The target was a protein from Eubacteriales annotated as an aspartyl-tRNA amidotransferase, possibly a single domain of it. Its site was a mostly helical surface where lysines and an arginine lay among hydrophobic side chains.

Target sequence: MSKLADRLSEDFKAAMKNKDKDRKTVIQMVRAAVLQYEKDEQVEATDGDIMKIVEKEIKKRRELITEVADQRPEAAEEAKFEISILEDYLPEQLDEAELREIIQNTVNEIGASSMKDMGRVMKEVLAKVQGQADGSSISTIVKEILG

The starting design was a 68-residue minibinder with two helices: RRRRLRREIEFALRLFLLNLKDVFEYVEENGSEMNSEEDIEDVEEMLEDLLEEFIEELERIARAARRQ

Predicted structure:
């Protein structure tokens, strides 16, 4: 069983005990999406798979907020609340200083010196941060360091 | 169609059973100390919530099947 699947199970039990229907509903929706993925792919979902599912559900809600914010503010607020719950299942994000330090150390470790090395640096940094920073933030800092 | 309906019901049941396993785990983890009226009422409420959600999903599936 993956660590995120264990967390979903623990949080589901806590939400039921605390009678937190909103949190329970969000957790159930994630579990349904994971179950569907496992059935479709004939695999057991990894933490990486679960994180991608959660990111997709967040993206859907951000798009909804953009579409309806002025016309249906109640739906937008509900979506924002659901996003806050979903974000608990993503890794803790690195701040800019932490990310810059990791990128600088990586550049030094692999001997990268110019934009020709951009692909090598991106590959290594993405493996190290594992979803703790988005690719655009990483690429911006890499360009500042190499450029 | 009857094959699509069966698959939707089967999926709803699998999700219900997954959630139900967590209630069983909760009881197992607390079972030696779980004899008060309040503890039993909590488990009953968890089960009632899961059953209500399952029945509502089955009703949704049935309504969708009758319309198309």
């Amino acid at each position: 069983m993956s660590k995120l699947a264990d967390r979903l199970s623990e949080d589901f039990k806590a939400a039921m005990k605390n009678k937190d229907k909103d949190r329970k509903t969000v957790i159930q929706m994630v579990r349904a999406a994971v179950l569907q993925y496992e059935k479709d792919e004939q695999v057991e979902a990894t933490d990486g798979d679960i994180m991608k599912i959660v990111e997709k559900e967040i993206k859907k809600r951000r798009e909804l907020i953009t579409e309806v914010a002025d016309q249906r503010p109640e739906a937008a607020e509900e979506a924002k609340f659901e996003i806050s719950i979903l974000e608990d299942y993503l890794p803790e994000q690195l701040d800019e200083a932490e990310l810059r330090e990791i990128i600088q150390n990586t550049v030094n470790e692999i001997g990268a010196s110019s934009m020709k090395d951009m692909g090598r640096v991106m590959k290594e940094v993405l493996a190290k941060v594992q979803g703790q920073a988005d690719g655009s933030s990483i690429s911006t800092i890499v360009k500042e360091i190499l450029g | 169609r009857r094959r699509r309906l069966r698959r939707e019901i089967e999926f709803a049941l699998r999700l219900f059973l997954l959630n139900l396993k967590d209630v069983f785990e909760y009881v197992e983890e607390n079972g030696s100390e779980m004899n008060s009226e309040e503890d039993i009422e909590d488990v009953e409420e968890m089960l009632e919530d899961l059953l209500e959600e399952f029945i509502e999903e089955l009703e949704r599936i049935a309504r969708a099947a009758r319309r198309q």

Every structure and binding effect described here was computed, not measured. Each step mutated the best design so far, the incumbent, and was compared with it.

The first step changed binder phenylalanine 11 to tyrosine and leucine 18 to aspartate. Put simply, the binder was predicted to stick less tightly. In the first helix, Phe11 had rested against target Ala32, Leu35 and Gln36, and Leu18 against target Arg31. The mutant could not be placed reliably. Both mutations brought polar groups into greasy contacts, so either might have been responsible. The starting design stayed.

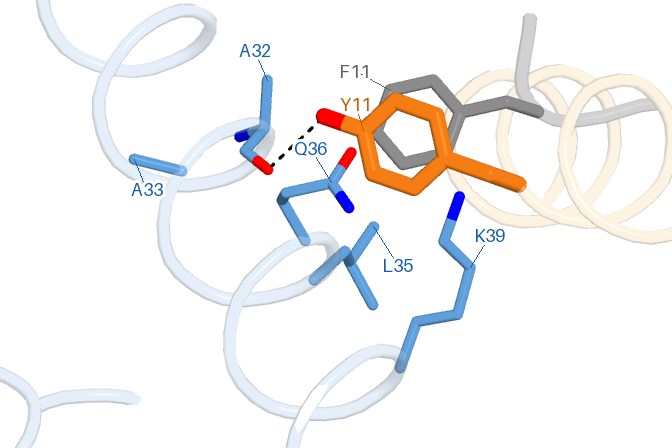
Binder phenylalanine 11 (gray) to tyrosine (orange), with target residues including Ala32, Leu35 and Gln36 in blue. The close-ups each come from a single predicted structure, whose polar contacts are dashed; the text follows the consensus of the predictions, so the two can differ.

Changing binder phenylalanine 11 to tyrosine together with asparagine 19 to tryptophan appeared to impair predicted binding. Asn19 had lain against target Phe12 and hydrogen-bonded to target Arg31, and a bulky indole may not have fitted there. Again no trustworthy pose emerged, and the pair was dropped. Tyrosine was common to both steps but was never tested alone.

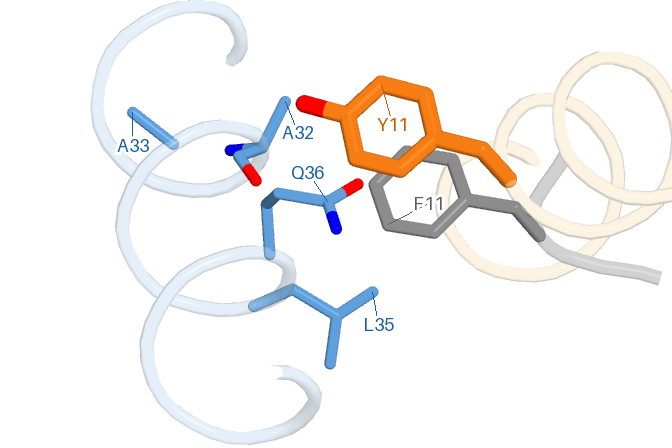
Binder phenylalanine 11 to tyrosine, near target Ala32, Leu35 and Gln36.

Next, binder leucine 50, in the second helix, was changed to valine. The modelled grip stayed about as it was. Leucine had only grazed target Phe12 and Gln28, and valine grazed target Met16 instead, while binder Leu15 lost touch with target Arg31. A smaller aliphatic side chain seemed tolerable, but the incumbent stood.

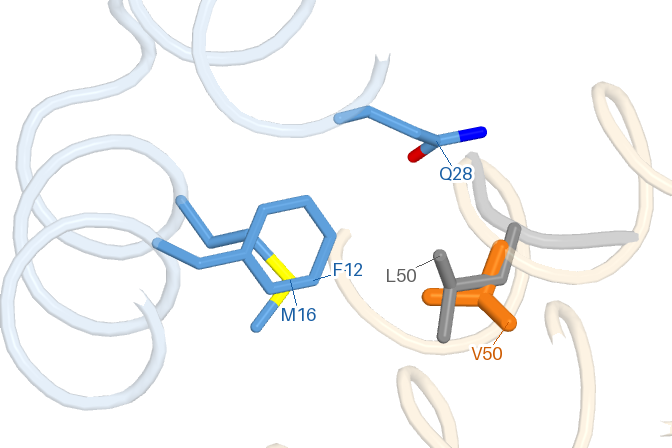
Binder leucine 50 to valine, with target Phe12, Met16 and Gln28.

When binder leucine 50 to tyrosine was introduced, the predicted complex was far weaker. The light contacts with target Phe12 and Gln28 gave way to an uncertain pose. Since valine had been tolerated, I would infer that this position lacked room for a large ring with a polar tip. Leucine stayed.

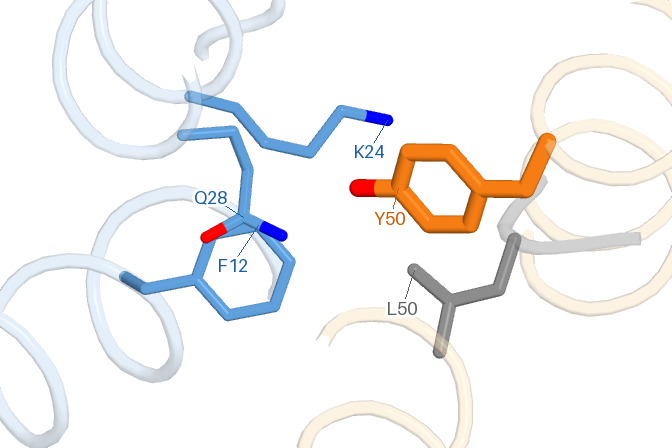
Binder leucine 50 to tyrosine, with target Phe12, Lys24 and Gln28.

The fifth step changed binder phenylalanine 11 to leucine and aspartate 49 to glutamate. The binder was predicted to stick far more tightly. Leu11 still lay against target Leu35 and Gln36, though less clearly against Ala32, and Glu49 kept the salt bridge to target Lys24. New bridges joined binder Arg7 to target Asp40 and binder Glu10 to target Lys39. A smaller hydrophobe and a longer acid may have let the helices settle better, though their contributions could not be separated. This became the incumbent.

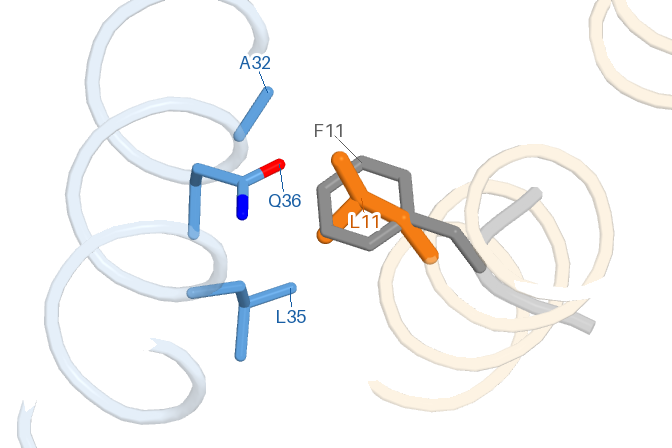
Binder phenylalanine 11 to leucine, with target Ala32, Leu35 and Gln36.

Mutating binder valine 27 to alanine, glutamate 33 to threonine and aspartate 42 to glutamine appeared to improve computed binding. Neither position 27 nor loop position 33 held a lasting target contact before or after. Asp42 had only brushed target Lys19, whereas Gln42, whose longer side chain could donate a hydrogen bond, made one to the backbone of target Lys17. That bond was not necessarily the cause of the gain. All three mutations were carried forward.

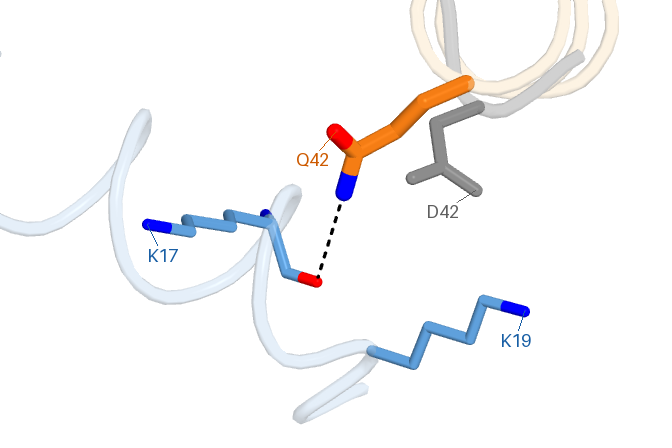
Binder aspartate 42 to glutamine, with target Lys17 and Lys19.

The binder was then altered by arginine 7 to phenylalanine, tyrosine 26 to tryptophan and glutamate 45 to threonine. Its predicted grip loosened greatly. Phe7 leaned on target Lys39 instead of bridging to target Asp40, and Trp26 lay along target Lys13 and Lys17 as tyrosine had. Thr45, short and neutral, lost the salt bridge to target Lys19, and binder Gln42 lost its hydrogen bond. The forfeited polar contacts offered a plausible explanation, without singling out one mutation. The incumbent held.

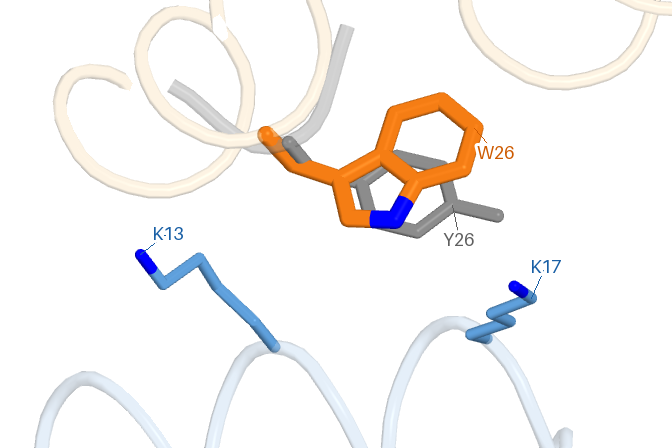
Binder tyrosine 26 to tryptophan, with target Lys13 and Lys17.

When binder leucine 15 to serine and glutamate 53 to tyrosine were introduced, the modelled complex was weaker. Leu15 had covered target Arg31, Ala32 and Leu35, but serine only skimmed that surface. Tyr53 rested on target Gln28, giving up glutamate's hydrogen bond to it and the salt bridge to target Lys24. New contacts from binder Val23 to target Met16 and binder Leu50 to target Phe12 apparently did not compensate, and neither mutation was kept.

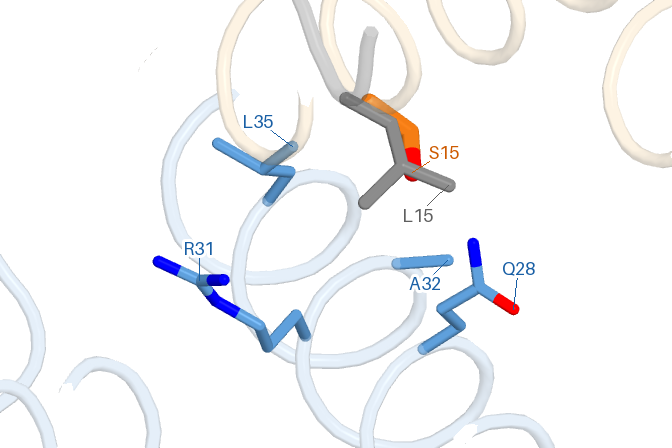
Binder leucine 15 to serine, with target Gln28, Arg31, Ala32 and Leu35.

The ninth step changed binder asparagine 19 to serine, aspartate 22 to tyrosine and glutamate 53 to leucine. Put simply, the binder was expected to stick far less tightly. Asp22 had nestled against target Ser9, Phe12 and Lys13, hydrogen-bonding to Ser9 and pairing with Arg31, which binder Asn19 also engaged. Glu53 had paired with target Lys24. The mutant had no dependable pose, but removing two acids from a basic site seemed a likely cause. It was discarded.

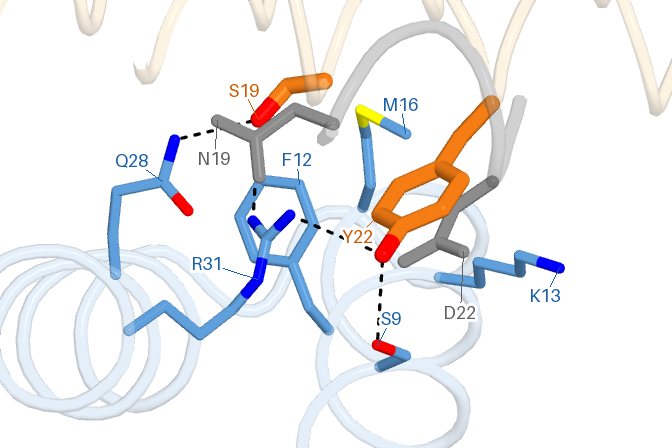
Binder aspartate 22 to tyrosine and asparagine 19 to serine, with target Ser9, Phe12, Lys13, Gln28 and Arg31.

Changing binder arginine 7 to asparagine and glutamine 42 to aspartate appeared to have little effect on predicted binding. Asn7 touched target Lys39 in place of the bridge to target Asp40, and Asp42 lost the hydrogen bond to target Lys17. Both interactions thus looked dispensable, which suggested that the seventh step's loss came from position 26, position 45 or the phenylalanine itself. The incumbent remained.

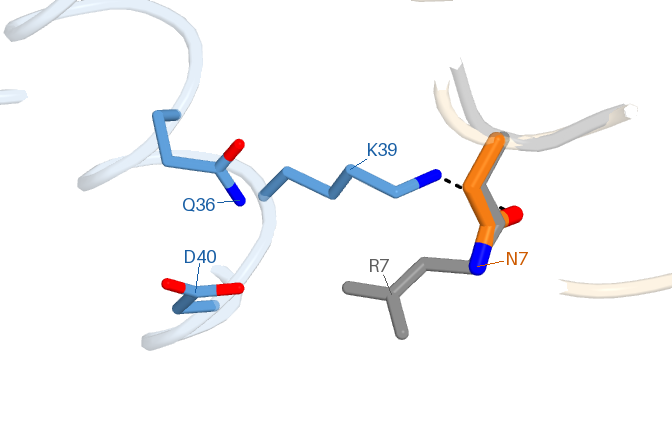
Binder arginine 7 to asparagine, with target Gln36, Lys39 and Asp40.

The binder was next altered by asparagine 19 to serine alone. Its computed grip tightened. Serine stayed against target Phe12 but hydrogen-bonded to target Gln28 rather than Arg31, while binder Glu53 released Gln28. Binder Leu15 now reached target Gln28, and binder Glu49 reached target Met16, so the smaller side chain may have allowed closer seating. This became the incumbent, and it pointed to positions 22 and 53 as the trouble in the ninth step.

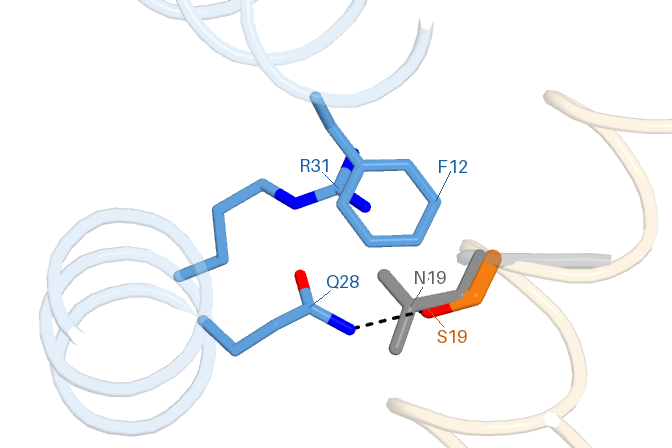
Binder asparagine 19 to serine, with target Phe12, Gln28 and Arg31.

When binder leucine 11 to phenylalanine, aspartate 22 to serine and glutamate 49 to threonine were introduced, the predicted complex was much weaker. Phe11 met the same target patch as leucine, but binder Leu15 slid from target Arg31 and Leu35 toward Ala32, and binder Glu10 lost target Lys39. Ser22 lost target Ser9 and offered target Arg31 a hydrogen bond instead of a salt bridge. Thr49 left target Met16 and scarcely reached Lys24. Lost charge pairing and shifted packing may both have mattered, and the incumbent stayed.

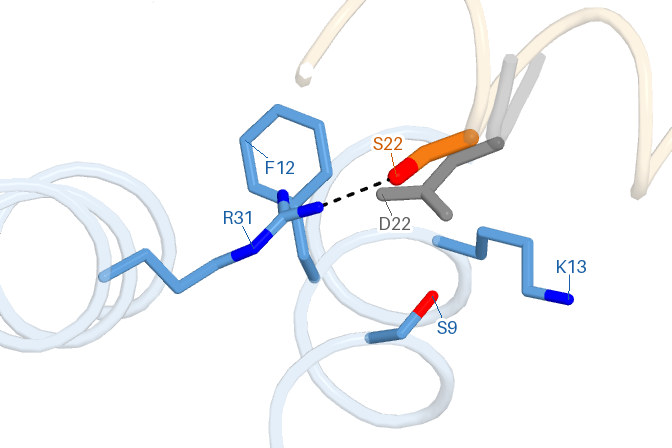
Binder aspartate 22 to serine, with target Ser9, Phe12, Lys13 and Arg31.

Changing binder glutamate 38 to alanine left the binder predicted to stick much as before. Neither side chain engaged the target consistently from this second-helix position, so the charge probably had little to contribute. The mutation was not retained.

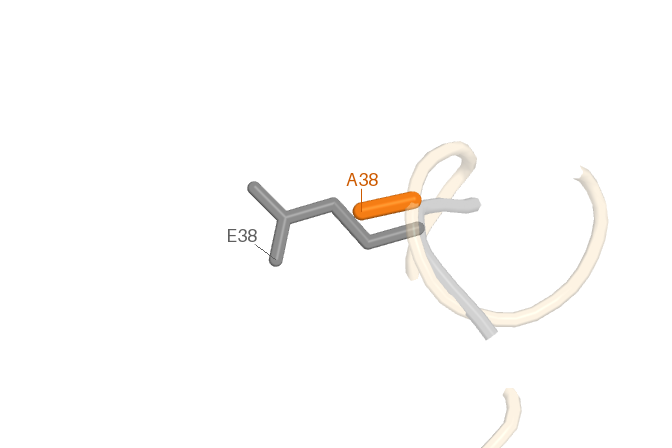
Binder glutamate 38 to alanine, with no target residue close enough to show.

Mutating binder glycine 31 to alanine, glutamate 53 to aspartate and alanine 62 to isoleucine appeared to leave modelled binding about the same. Positions 31 and 62 stayed out of the interface, and Asp53 kept the bridge to target Lys24, suggesting that charge mattered more there than length. Binder Gln42 replaced Met46 against target Lys17, and binder Glu49 settled against target Lys24. The incumbent stood.

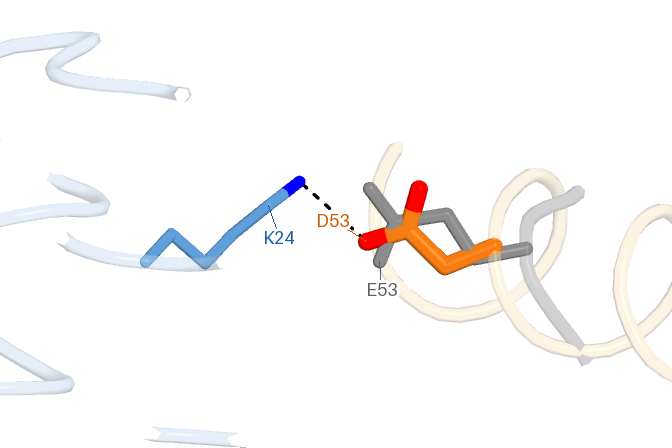
Binder glutamate 53 to aspartate, with target Lys24.

The binder was then altered by leucine 17 to isoleucine and glutamate 53 to aspartate. Its expected grip hardly changed. Position 17 had no persistent target contact either way. Asp53 again paired with target Lys24, with binder Glu49 lying alongside that lysine, so either acid seemed to serve. Neither mutation was adopted.

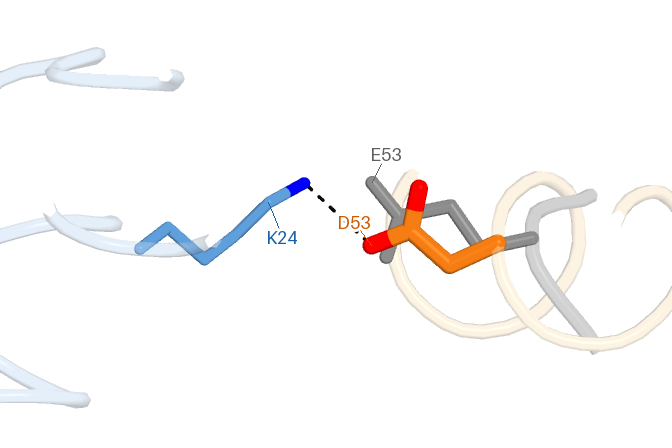
Binder glutamate 53 to aspartate, beside target Lys24.

When binder glutamate 10 to aspartate and isoleucine 40 to phenylalanine were introduced, the computed complex was about as tight. The shorter Asp10 lost the salt bridge and only brushed target Lys39, while position 40 stayed clear of the target. Binder Arg14 now lay against target Leu35 and hydrogen-bonded to its backbone, perhaps offsetting the loss. The incumbent was kept.

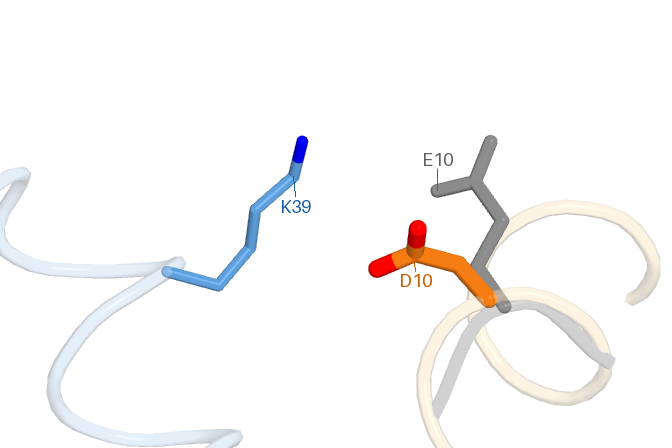
Binder glutamate 10 to aspartate, with target Lys39.

Changing binder leucine 5 to methionine and leucine 13 to arginine left the binder predicted to stick about as before. Neither first-helix position held on to the target, before or after. Binder Arg14 again engaged target Leu35, without evident benefit, and the incumbent stayed.

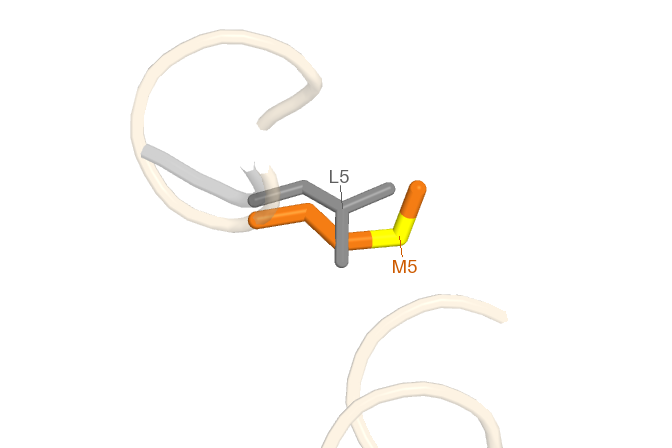
Binder leucine 5 to methionine, with no target residue near enough to show.

The best design overall came from the eleventh step and carried Leu11, Ser19, Ala27, Thr33, Gln42 and Glu49. It had a confidently modelled interface and was predicted to bind far better than the start.

Final sequence: RRRRLRREIELALRLFLLSLKDVFEYAEENGSTMNSEEDIEQVEEMLEELLEEFIEELERIARAARRQ

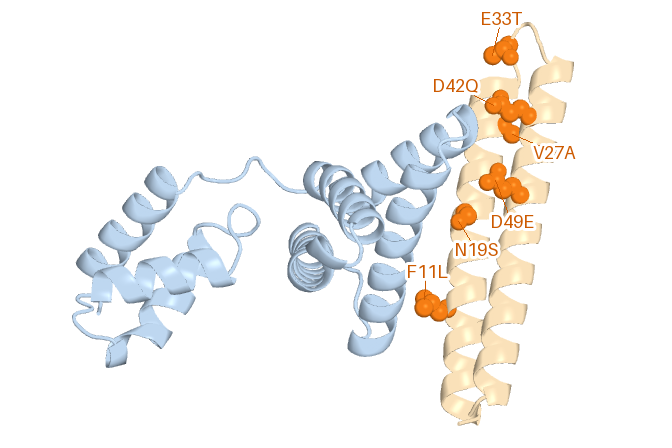
The final complex, with the target pale blue, the binder pale orange and side chains that differ from the start as orange spheres.

The predictions favored a binder with compact hydrophobic side chains backed by acids. Leucines at binder positions 11, 15 and 18 covered the target helix from Gln28 to Gln36, while binder Met46 and Leu50 met target Met16, and binder Tyr26 lay along target Lys13 and Lys17. The clearest single gain was a small hydrogen-bonding serine at binder position 19, beside target Phe12 and Gln28. Among the acids, binder Asp22 paired with target Arg31, binder Glu25 and Glu29 with target Lys13, binder Glu45 with target Lys19, and binder Glu49 and Glu53 with target Lys24. Aspartate also served at 53, and the polar contacts from binder positions 7, 10 and 42 looked negotiable.

The predictions argued most directly against tyrosine at binder position 50. With less certainty, because these mutations came in combinations, they also disfavored aromatic rings at binder positions 11 and 19, polar replacements for the leucines at 15 and 18, and neutral residues in place of the acids at 22, 45, 49 and 53.